Researcher: The surface this minibinder covers is a helical stretch and a nearby loop on a bacterial HD domain-containing protein.

The target sequence is: MSDYILTYSKEHFSPINPKEKSININDIAHSLSLMCRANGHIKNFFSVAQHSINCAKEAKERNYSKKVQLACLLHDGSEAYLADITRPVKKHLEHYLGFEKNLQNAIYKKFLPENLSEEEKLQVNSVDDCMLYHEFIALLGEKLFNTEPEIKSNPSFEFVDFNKVESEFLSIFKELTNA

The starting binder is: SEEEFRRLMQMIEILLDMLQERLSPGNPELQDIERRYRDLKRRAPRMSSRDKIRVGRLVVAQGTAARQEATDAA

Here is the predicted structure of the unmutated complex.
């Protein structure tokens, strides 16, 4: 039985034993742009890639570093290989959580200029919470938690053509990695 | 160092913002972290760098654990 999947770029990729050299930003952008958030229970298609773009833009408007903006763009990158499992199920899947953490660390190691500090990890988490809250309002009509997080950007939650989302994801990635 | 202490205080502030968003104002864990933050902020000018960093790290650890628990409960 093979431990490998075939990616969009035709890489034979092991999600449970990932090789950094096999991680490809085009595969991530393509896959995430086709993955609907919330198992599709939202009122219109809204992808993991759209969420990631919104997070990167919020980090920019908060004047966080380019490293943090890139970390926000890539924070769900492992889902391109492991899917987006809802939190109530995922929290009980100990082996899956381990694979997810290992793969996400590999993605960050490949693309970030250096490891995230503990403060920078909290910045990413704060941006993610902010976008998650506003997504729930816009796409489910529900308040996720008690107090609305302060938002600096002006995100859209409307449908955007898949290839336009993929192109925007790659454009932001190129800008944030341009030395 | 004084810079390390400043970063710890920023981390606590971020953690409190996230916890205040998810938890009610009456939540006992949130209130305890808020109290420890206020006490540390008030006492820090009279504390050694070593002592205020040690206390700051303890409050960060408490806040981090509380945030993880609040996220897992959602």
């Amino acid at each position: 039985m093979s431990d490998y999947i075939l990616t969009y770029s035709k890489e034979h990729f092991s999600p449970i034993n990932p090789k950094e050299k096999s991680i490809n930003i085009n595969d991530i952008a393509h896959s995430l742009s086709l993955m609907c958030r919330a198992n599709g229970h939202i009122k219109n298609f809204f992808s993991v890639a759209q969420h990631s773009i919104n997070c990167a833009k919020e980090a920019k408007e908060r004047n966080y570093s380019k490293k943090v903006q890139l970390a926000c763009l890539l924070h769900d990158g492992s889902e391109a290989y492991l899917a987006d499992i809802t939190r109530p199920v995922k929290k009980h899947l100990e082996h899956y959580l381990g694979f997810e953490k290992n793969l996400q660390n590999a993605i960050y190691k490949k693309f970030l200029p250096e490891n995230l500090s503990e403060e920078e990890k909290l910045q990413v988490n704060s941006v993610d919470d902010c976008m998650l809250y506003h997504e729930f309002i816009a796409l489910l009509g529900e308040k996720l938690f008690n107090t609305e997080p302060e938002i600096k950007s002006n995100p859209s939650f409307e449908f955007v053509d898949f290839n336009k989302v993929e192109s925007e994801f790659l454009s932001i990635f190129k800008e944030l990695t341009n030395a | 160092s004084e810079e390390e202490f400043r970063r710890l205080m920023q981390m606590i502030e971020i953690l409190l913002d996230m916890l205040q968003e998810r938890l009610s104002p009456g939540n006992p864990e949130l209130q305890d972290i808020e109290r420890r933050y206020r006490d540390l902020k008030r006492r820090a000018p009279r504390m050694s760098s070593r002592d205020k960093i040690r206390v700051g790290r303890l409050v960060v650890a408490q806040g981090t654990a509380a945030r993880q628990e609040a996220t897992d409960a959602a």

How do they meet?

Modeller: Every structure and outcome here is computed rather than measured, so real binding may differ. On the binder's first helix, Met11, Ile14 and Leu15 gather around target Leu122, while Met18 rests against target Asn125 and Ser126. Binder Arg7 pairs with target Glu119, and both Arg22 and the third helix's Arg67 pair with target Asp129. Binder Glu21 makes backbone hydrogen bonds with the target loop at Asn146 and Thr147.

Researcher: With p.Met18Tyr and p.Thr71Trp, is binding tightened or loosened?

Modeller: Loosened, by the look of the prediction. Met18 lies against target Asn125 and Ser126, while Thr71, on the third helix, grazes target Arg87. The variant has no reliable placement. The aromatic rings may be too bulky, but neither can be blamed alone.

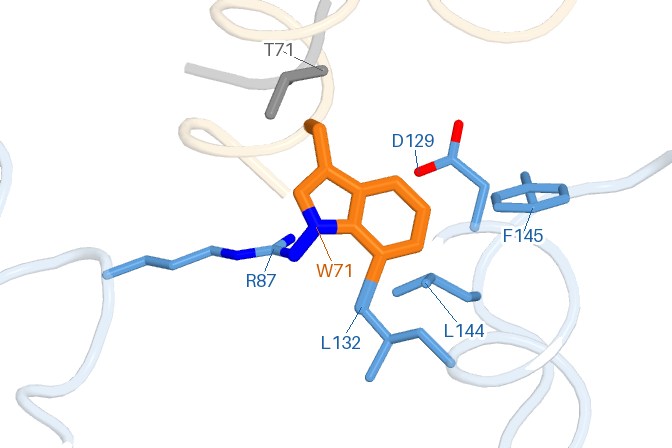
The p.Thr71Trp substitution near target Arg87, Asp129 and Phe145, with the old side chain gray, the new one orange and target residues blue. Only one of the repeated predictions is pictured each time, with dashes for its possible hydrogen bonds; the text counts only contacts that most of the models share.

Researcher: Do p.Met11Gln and p.Glu21Asn undermine what the parent sequence, the best design so far, does well?

Modeller: No, predicted binding keeps pace, though in a different pose. Met11's packing against target Glu118, Glu119 and Leu122 gives way to Gln11 touching Ser126 and hydrogen bonding to the Leu122 backbone. Asn21 loses Glu21's hold on the target loop. The parent sequence stays.

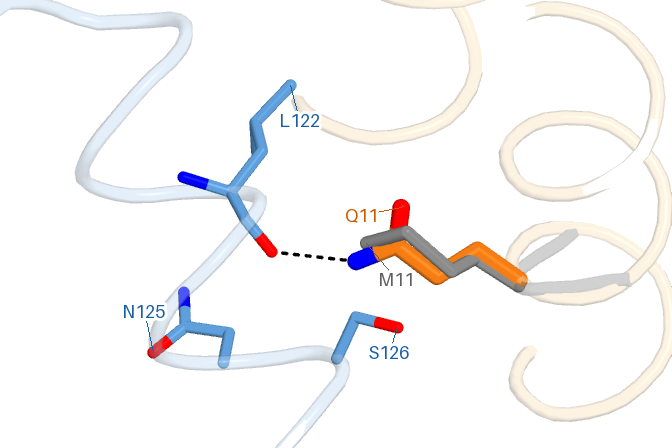
The p.Met11Gln substitution near target Leu122, Asn125 and Ser126, with the old binder laid onto the new pose.

Researcher: If p.Arg7Ser is made, does binding suffer?

Modeller: No, it is predicted to improve. This first-helix position trades a salt bridge with target Glu119 for a hydrogen bond, and binder Asp72 loses its backbone hydrogen bond to target Lys91. A short polar residue may be easier to hold in place, though the contacts do not clearly explain the gain. Ser7 is carried forward.

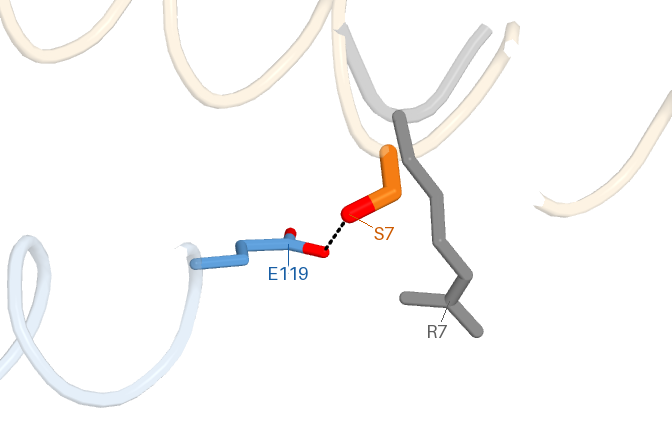
The p.Arg7Ser substitution beside target Glu119.

Researcher: Are p.Arg22Glu and p.Arg67Leu bad news for binding?

Modeller: Yes, very bad news in the prediction. In the parent sequence, Arg22 pairs with target Asp129 and contacts Phe145 and Asn146, while Arg67 leans on target Asn125. The variant finds no convincing position. Glutamate probably repels Asp129, although the two substitutions are not separated here.

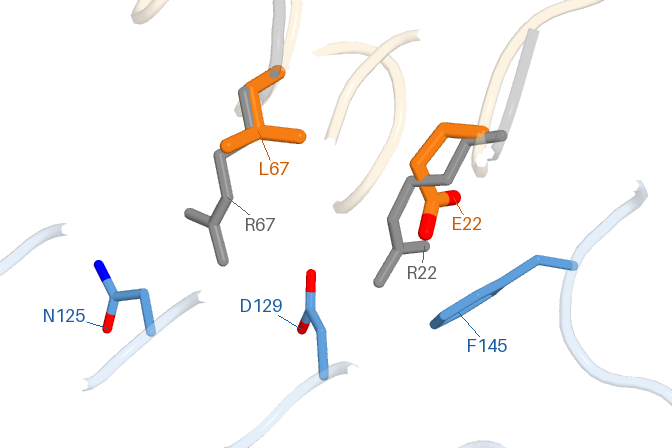
The p.Arg22Glu and p.Arg67Leu variant laid onto the earlier pose, near target Asn125, Asp129 and Phe145.

Researcher: What's the binding verdict on p.Glu21Asn alone?

Modeller: Unfavorable, with far weaker predicted binding. Glu21 sits against target Phe145 and Pro149 and bonds backbone to backbone with Asn146 and Thr147. With asparagine, the binder's placement becomes uncertain. Asparagine could make the same backbone bonds, so the reason is unclear.

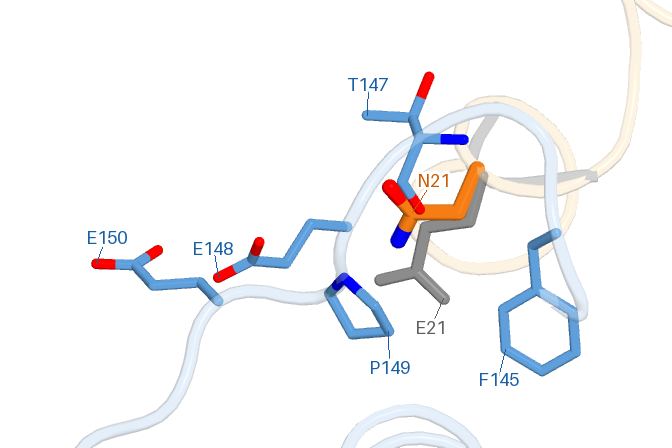
The p.Glu21Asn variant laid onto the earlier pose, near target Phe145, Thr147 and Pro149.

Researcher: Does p.Ala74Gln tighten or loosen binding?

Modeller: It loosens it greatly, according to the model. Ala74, at the binder's tail, has no stable contact with the target, yet the variant cannot be placed with confidence. The contacts offer no explanation.

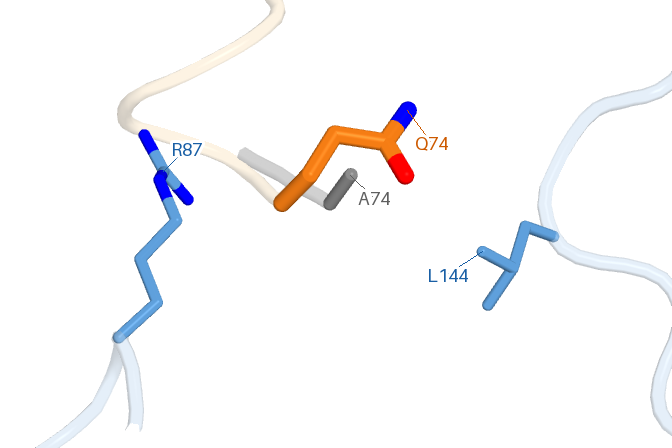
The p.Ala74Gln variant laid onto the earlier pose, with target Arg87 and Leu144.

Researcher: Do p.Gln10Trp and p.Met18Thr undermine the parent sequence?

Modeller: Yes, they severely undermine predicted binding. Gln10, on the first helix, only brushes target Glu119, whereas Met18 covers target Asn125 and Ser126. No dependable pose emerges. Threonine is shorter than methionine and less suited to a helix, which may matter, but the bulky tryptophan could also contribute.

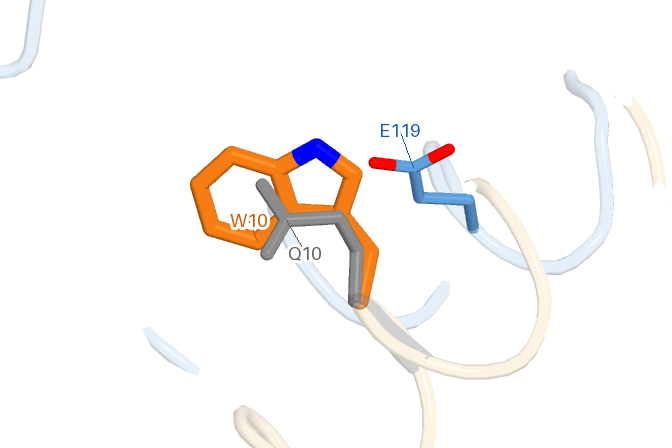
The p.Gln10Trp substitution near target Glu119, with the variant laid onto the earlier pose.

Researcher: Would binding suffer with p.Leu23Tyr?

Modeller: Yes, it is expected to suffer. Leu23, in a binder loop, lightly touches target Asn146, and tyrosine makes no lasting contact. So small a loss hardly explains the result, though the ring might unsettle the binder's loop.

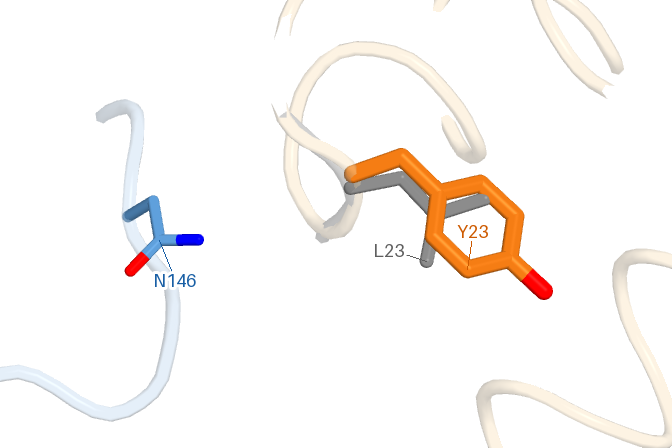
The p.Leu23Tyr substitution near target Asn146.

Researcher: Is p.Thr64Lys bad news for binding?

Modeller: No, the prediction is good news. Thr64, on the third helix, has no regular partner on the target, whereas lysine forms a salt bridge with target Glu118. Its length and positive charge seem well suited to this acidic spot. Binder Gln10 also settles against target Glu119. Lys64 joins Ser7 in the parent sequence.

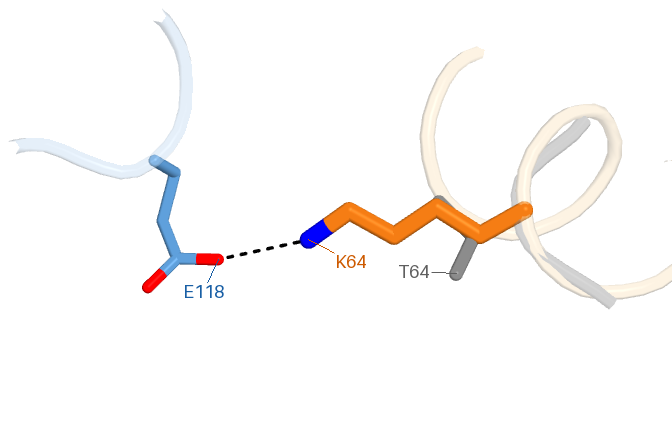
The p.Thr64Lys substitution beside target Glu118.

Researcher: What's the verdict on p.Glu21Asn in this parent sequence?

Modeller: Favorable, with far stronger predicted binding. Here Glu21 touches target Pro149 and bonds through its backbone to Thr147. Asn21 keeps both contacts, adds a backbone bond to target Asn146 and nestles against Thr147, so it is carried forward. The same substitution fares very badly when position 64 is threonine. Perhaps Lys64 anchors the binder enough for a shorter, neutral residue to settle along the loop.

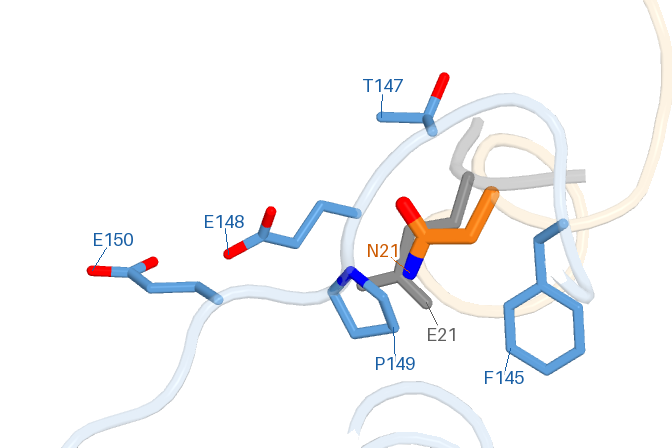
The p.Glu21Asn substitution near target Phe145, Thr147 and Pro149.

Researcher: With p.Asn21Thr and p.Gln68Met, is binding tighter or looser?

Modeller: Much looser, as modelled. Thr21 keeps the backbone bonds but packs against target Phe145 instead of Thr147, and binder Arg22 gains a backbone hydrogen bond to target Asn146. On the third helix, Met68 loses Gln68's faint contact with target Arg87. These modest shifts explain neither the size of the drop nor which substitution causes it.

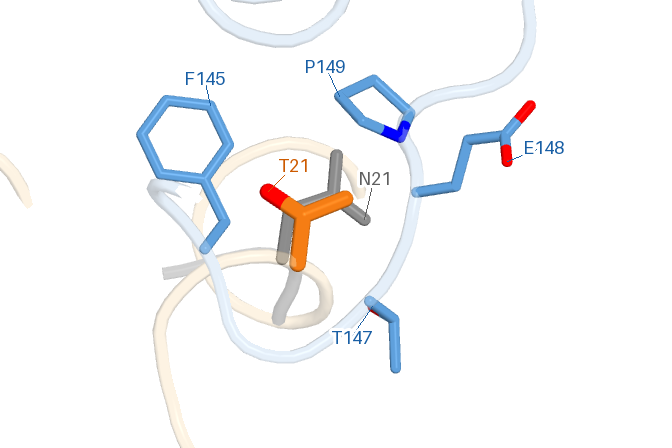
The p.Asn21Thr substitution near target Phe145, Thr147 and Pro149.

Researcher: Does p.Asn21His undermine what the parent sequence does well?

Modeller: Yes, it weakens computed binding. Histidine lies against target Phe145 and Pro149 and retains the backbone bond with Asn146, but the backbone pairing with Thr147 becomes a different hydrogen bond. Like threonine, it gives up asparagine's packing against Thr147, which suggests that this close fit matters.

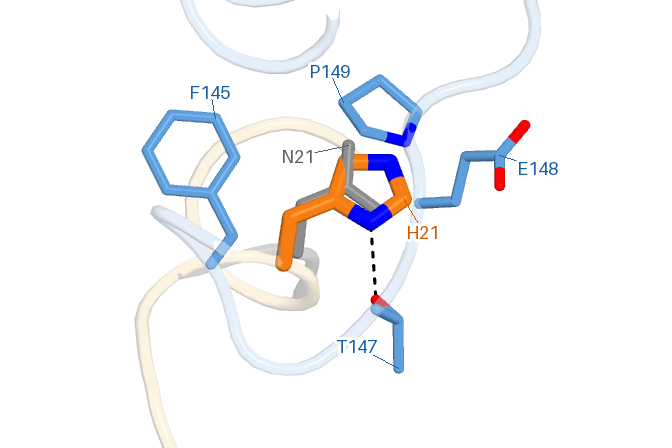
The p.Asn21His substitution near target Phe145, Thr147 and Pro149.

Researcher: If p.Met18Gln is made, does binding suffer?

Modeller: Yes, predicted binding suffers greatly. Methionine's packing against target Asn125 and Ser126 is replaced by a hydrogen bond to Asn125, and binder Arg67 likewise swaps packing for a hydrogen bond there. Binder Asn21 loses contact with target Pro149, and binder Asp72 loses the bond to target Lys91 that the parent sequence has regained. Polar as this patch is, it seems to prefer a flexible, nonpolar cover to extra hydrogen bonds.

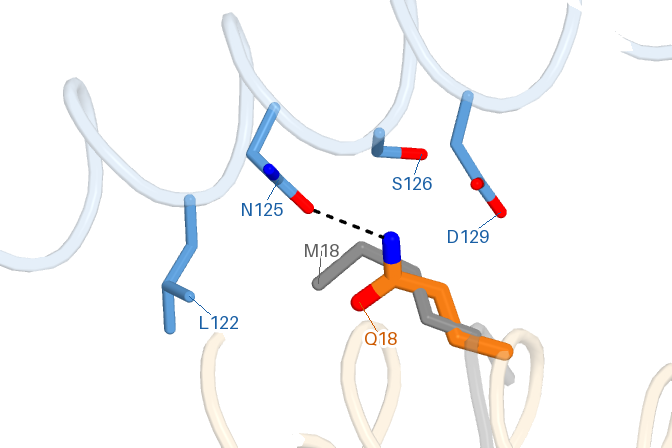
The p.Met18Gln substitution among target Leu122, Asn125, Ser126 and Asp129.

Researcher: Is p.Glu69Ala bad news?

Modeller: Neither good nor bad, in the prediction. Neither glutamate nor alanine at this third-helix position holds on to the target, which probably accounts for the indifference. The parent sequence keeps Glu69.

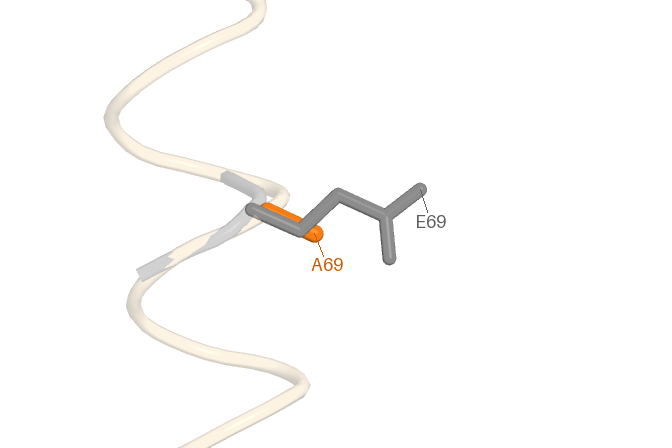
The p.Glu69Ala substitution, with no target residue close enough to be drawn.

Researcher: What's the binding verdict on p.Lys64His?

Modeller: Unfavorable, with far weaker binding expected. The lysine that pairs with target Glu118 is gone, and the variant has no trustworthy pose. Histidine is shorter and mostly uncharged, so, like threonine, it probably cannot supply that salt bridge.

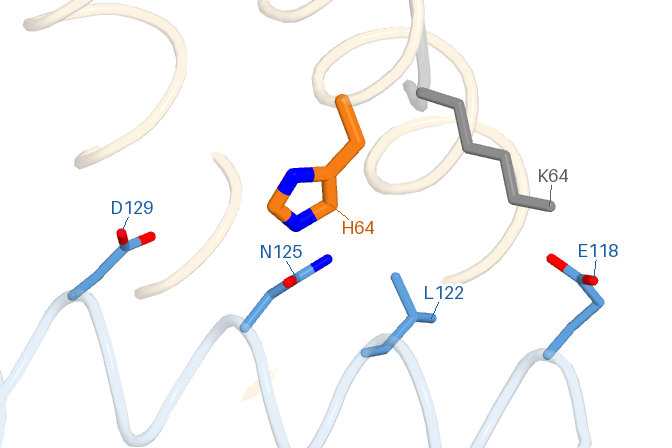
The p.Lys64His substitution with target Glu118, Leu122, Asn125 and Asp129.

Researcher: Do p.Met11Tyr and p.Arg22Asn tighten or loosen binding?

Modeller: They loosen it sharply, by the look of the model. Met11 fits against target Glu118, Glu119 and Leu122, while Arg22 pairs with target Asp129 and rests on Phe145. Where the variant sits is uncertain. Crowding by tyrosine, loss of arginine's charge, or both could be responsible.

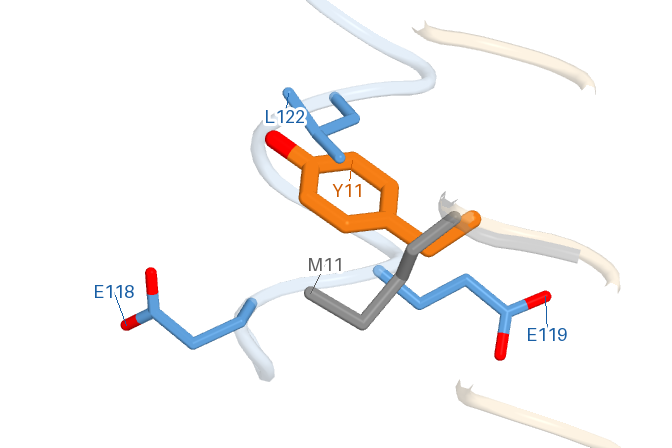
The p.Met11Tyr substitution near target Glu118, Glu119 and Leu122, with the variant laid onto the earlier pose.

Researcher: Does p.Arg67Thr undermine the parent sequence?

Modeller: Yes, predicted binding falls. Arg67 lies against target Asn125, whereas threonine keeps no consistent contact, probably because it is too short to span the gap.

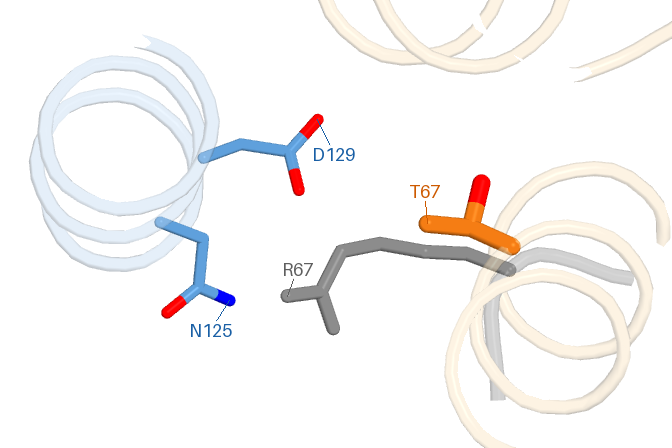
The p.Arg67Thr substitution near target Asn125 and Asp129.

Researcher: Would binding suffer with p.Gln10Arg and p.Thr71Lys?

Modeller: No, it is expected to improve. Arg10 keeps glutamine's packing against target Glu119 and adds a salt bridge to it, while binder Arg67 regains its bridge with target Asp129. Lys71 puts a like charge near target Arg87, which threonine only skims. The new bridges plausibly outweigh that repulsion, but neither substitution is assessed alone. Both are carried forward.

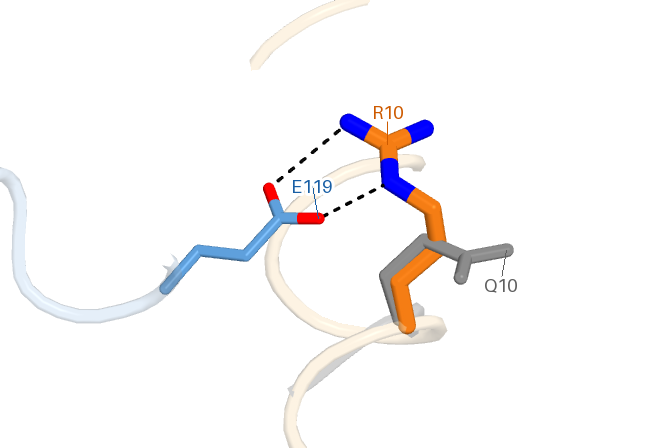
The p.Gln10Arg substitution beside target Glu119.

Researcher: Which design ranks highest overall?

Modeller: The one combining p.Arg7Ser, p.Gln10Arg, p.Glu21Asn, p.Thr64Lys and p.Thr71Lys. Its modelled interface is confident, and its predicted binding is far better than that of the starting binder.

Its sequence is: SEEEFRSLMRMIEILLDMLQNRLSPGNPELQDIERRYRDLKRRAPRMSSRDKIRVGRLVVAQGKAARQEAKDAA

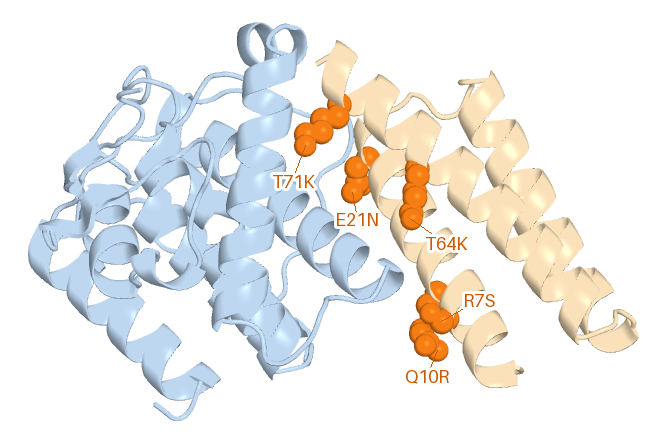
The whole final complex, with the target pale blue, the binder pale orange and side chains that differ from the start as orange spheres.

Researcher: What does this target want from a binder?

Modeller: The predictions favor a nonpolar face on the first helix, with Met11, Ile14 and Leu15 around target Leu122 and a flexible Met18 over target Asn125 and Ser126. Around it, they favor long, positive side chains reaching the target's acids: Arg10 to Glu119, Lys64 to Glu118, and Arg22 and Arg67 to Asp129. A small, polar serine suits binder position 7. Asparagine at position 21 suits the target loop, but that benefit appears only with Lys64 present.

The predictions discourage a polar residue at binder position 18, shorter side chains at 64 or 67, and histidine at 21. Aromatic rings at 11 or 18 and loss of arginine at 22 also look risky, though that evidence comes from paired substitutions. Even positions with little or no contact, such as 23 and 74, are not necessarily free to change.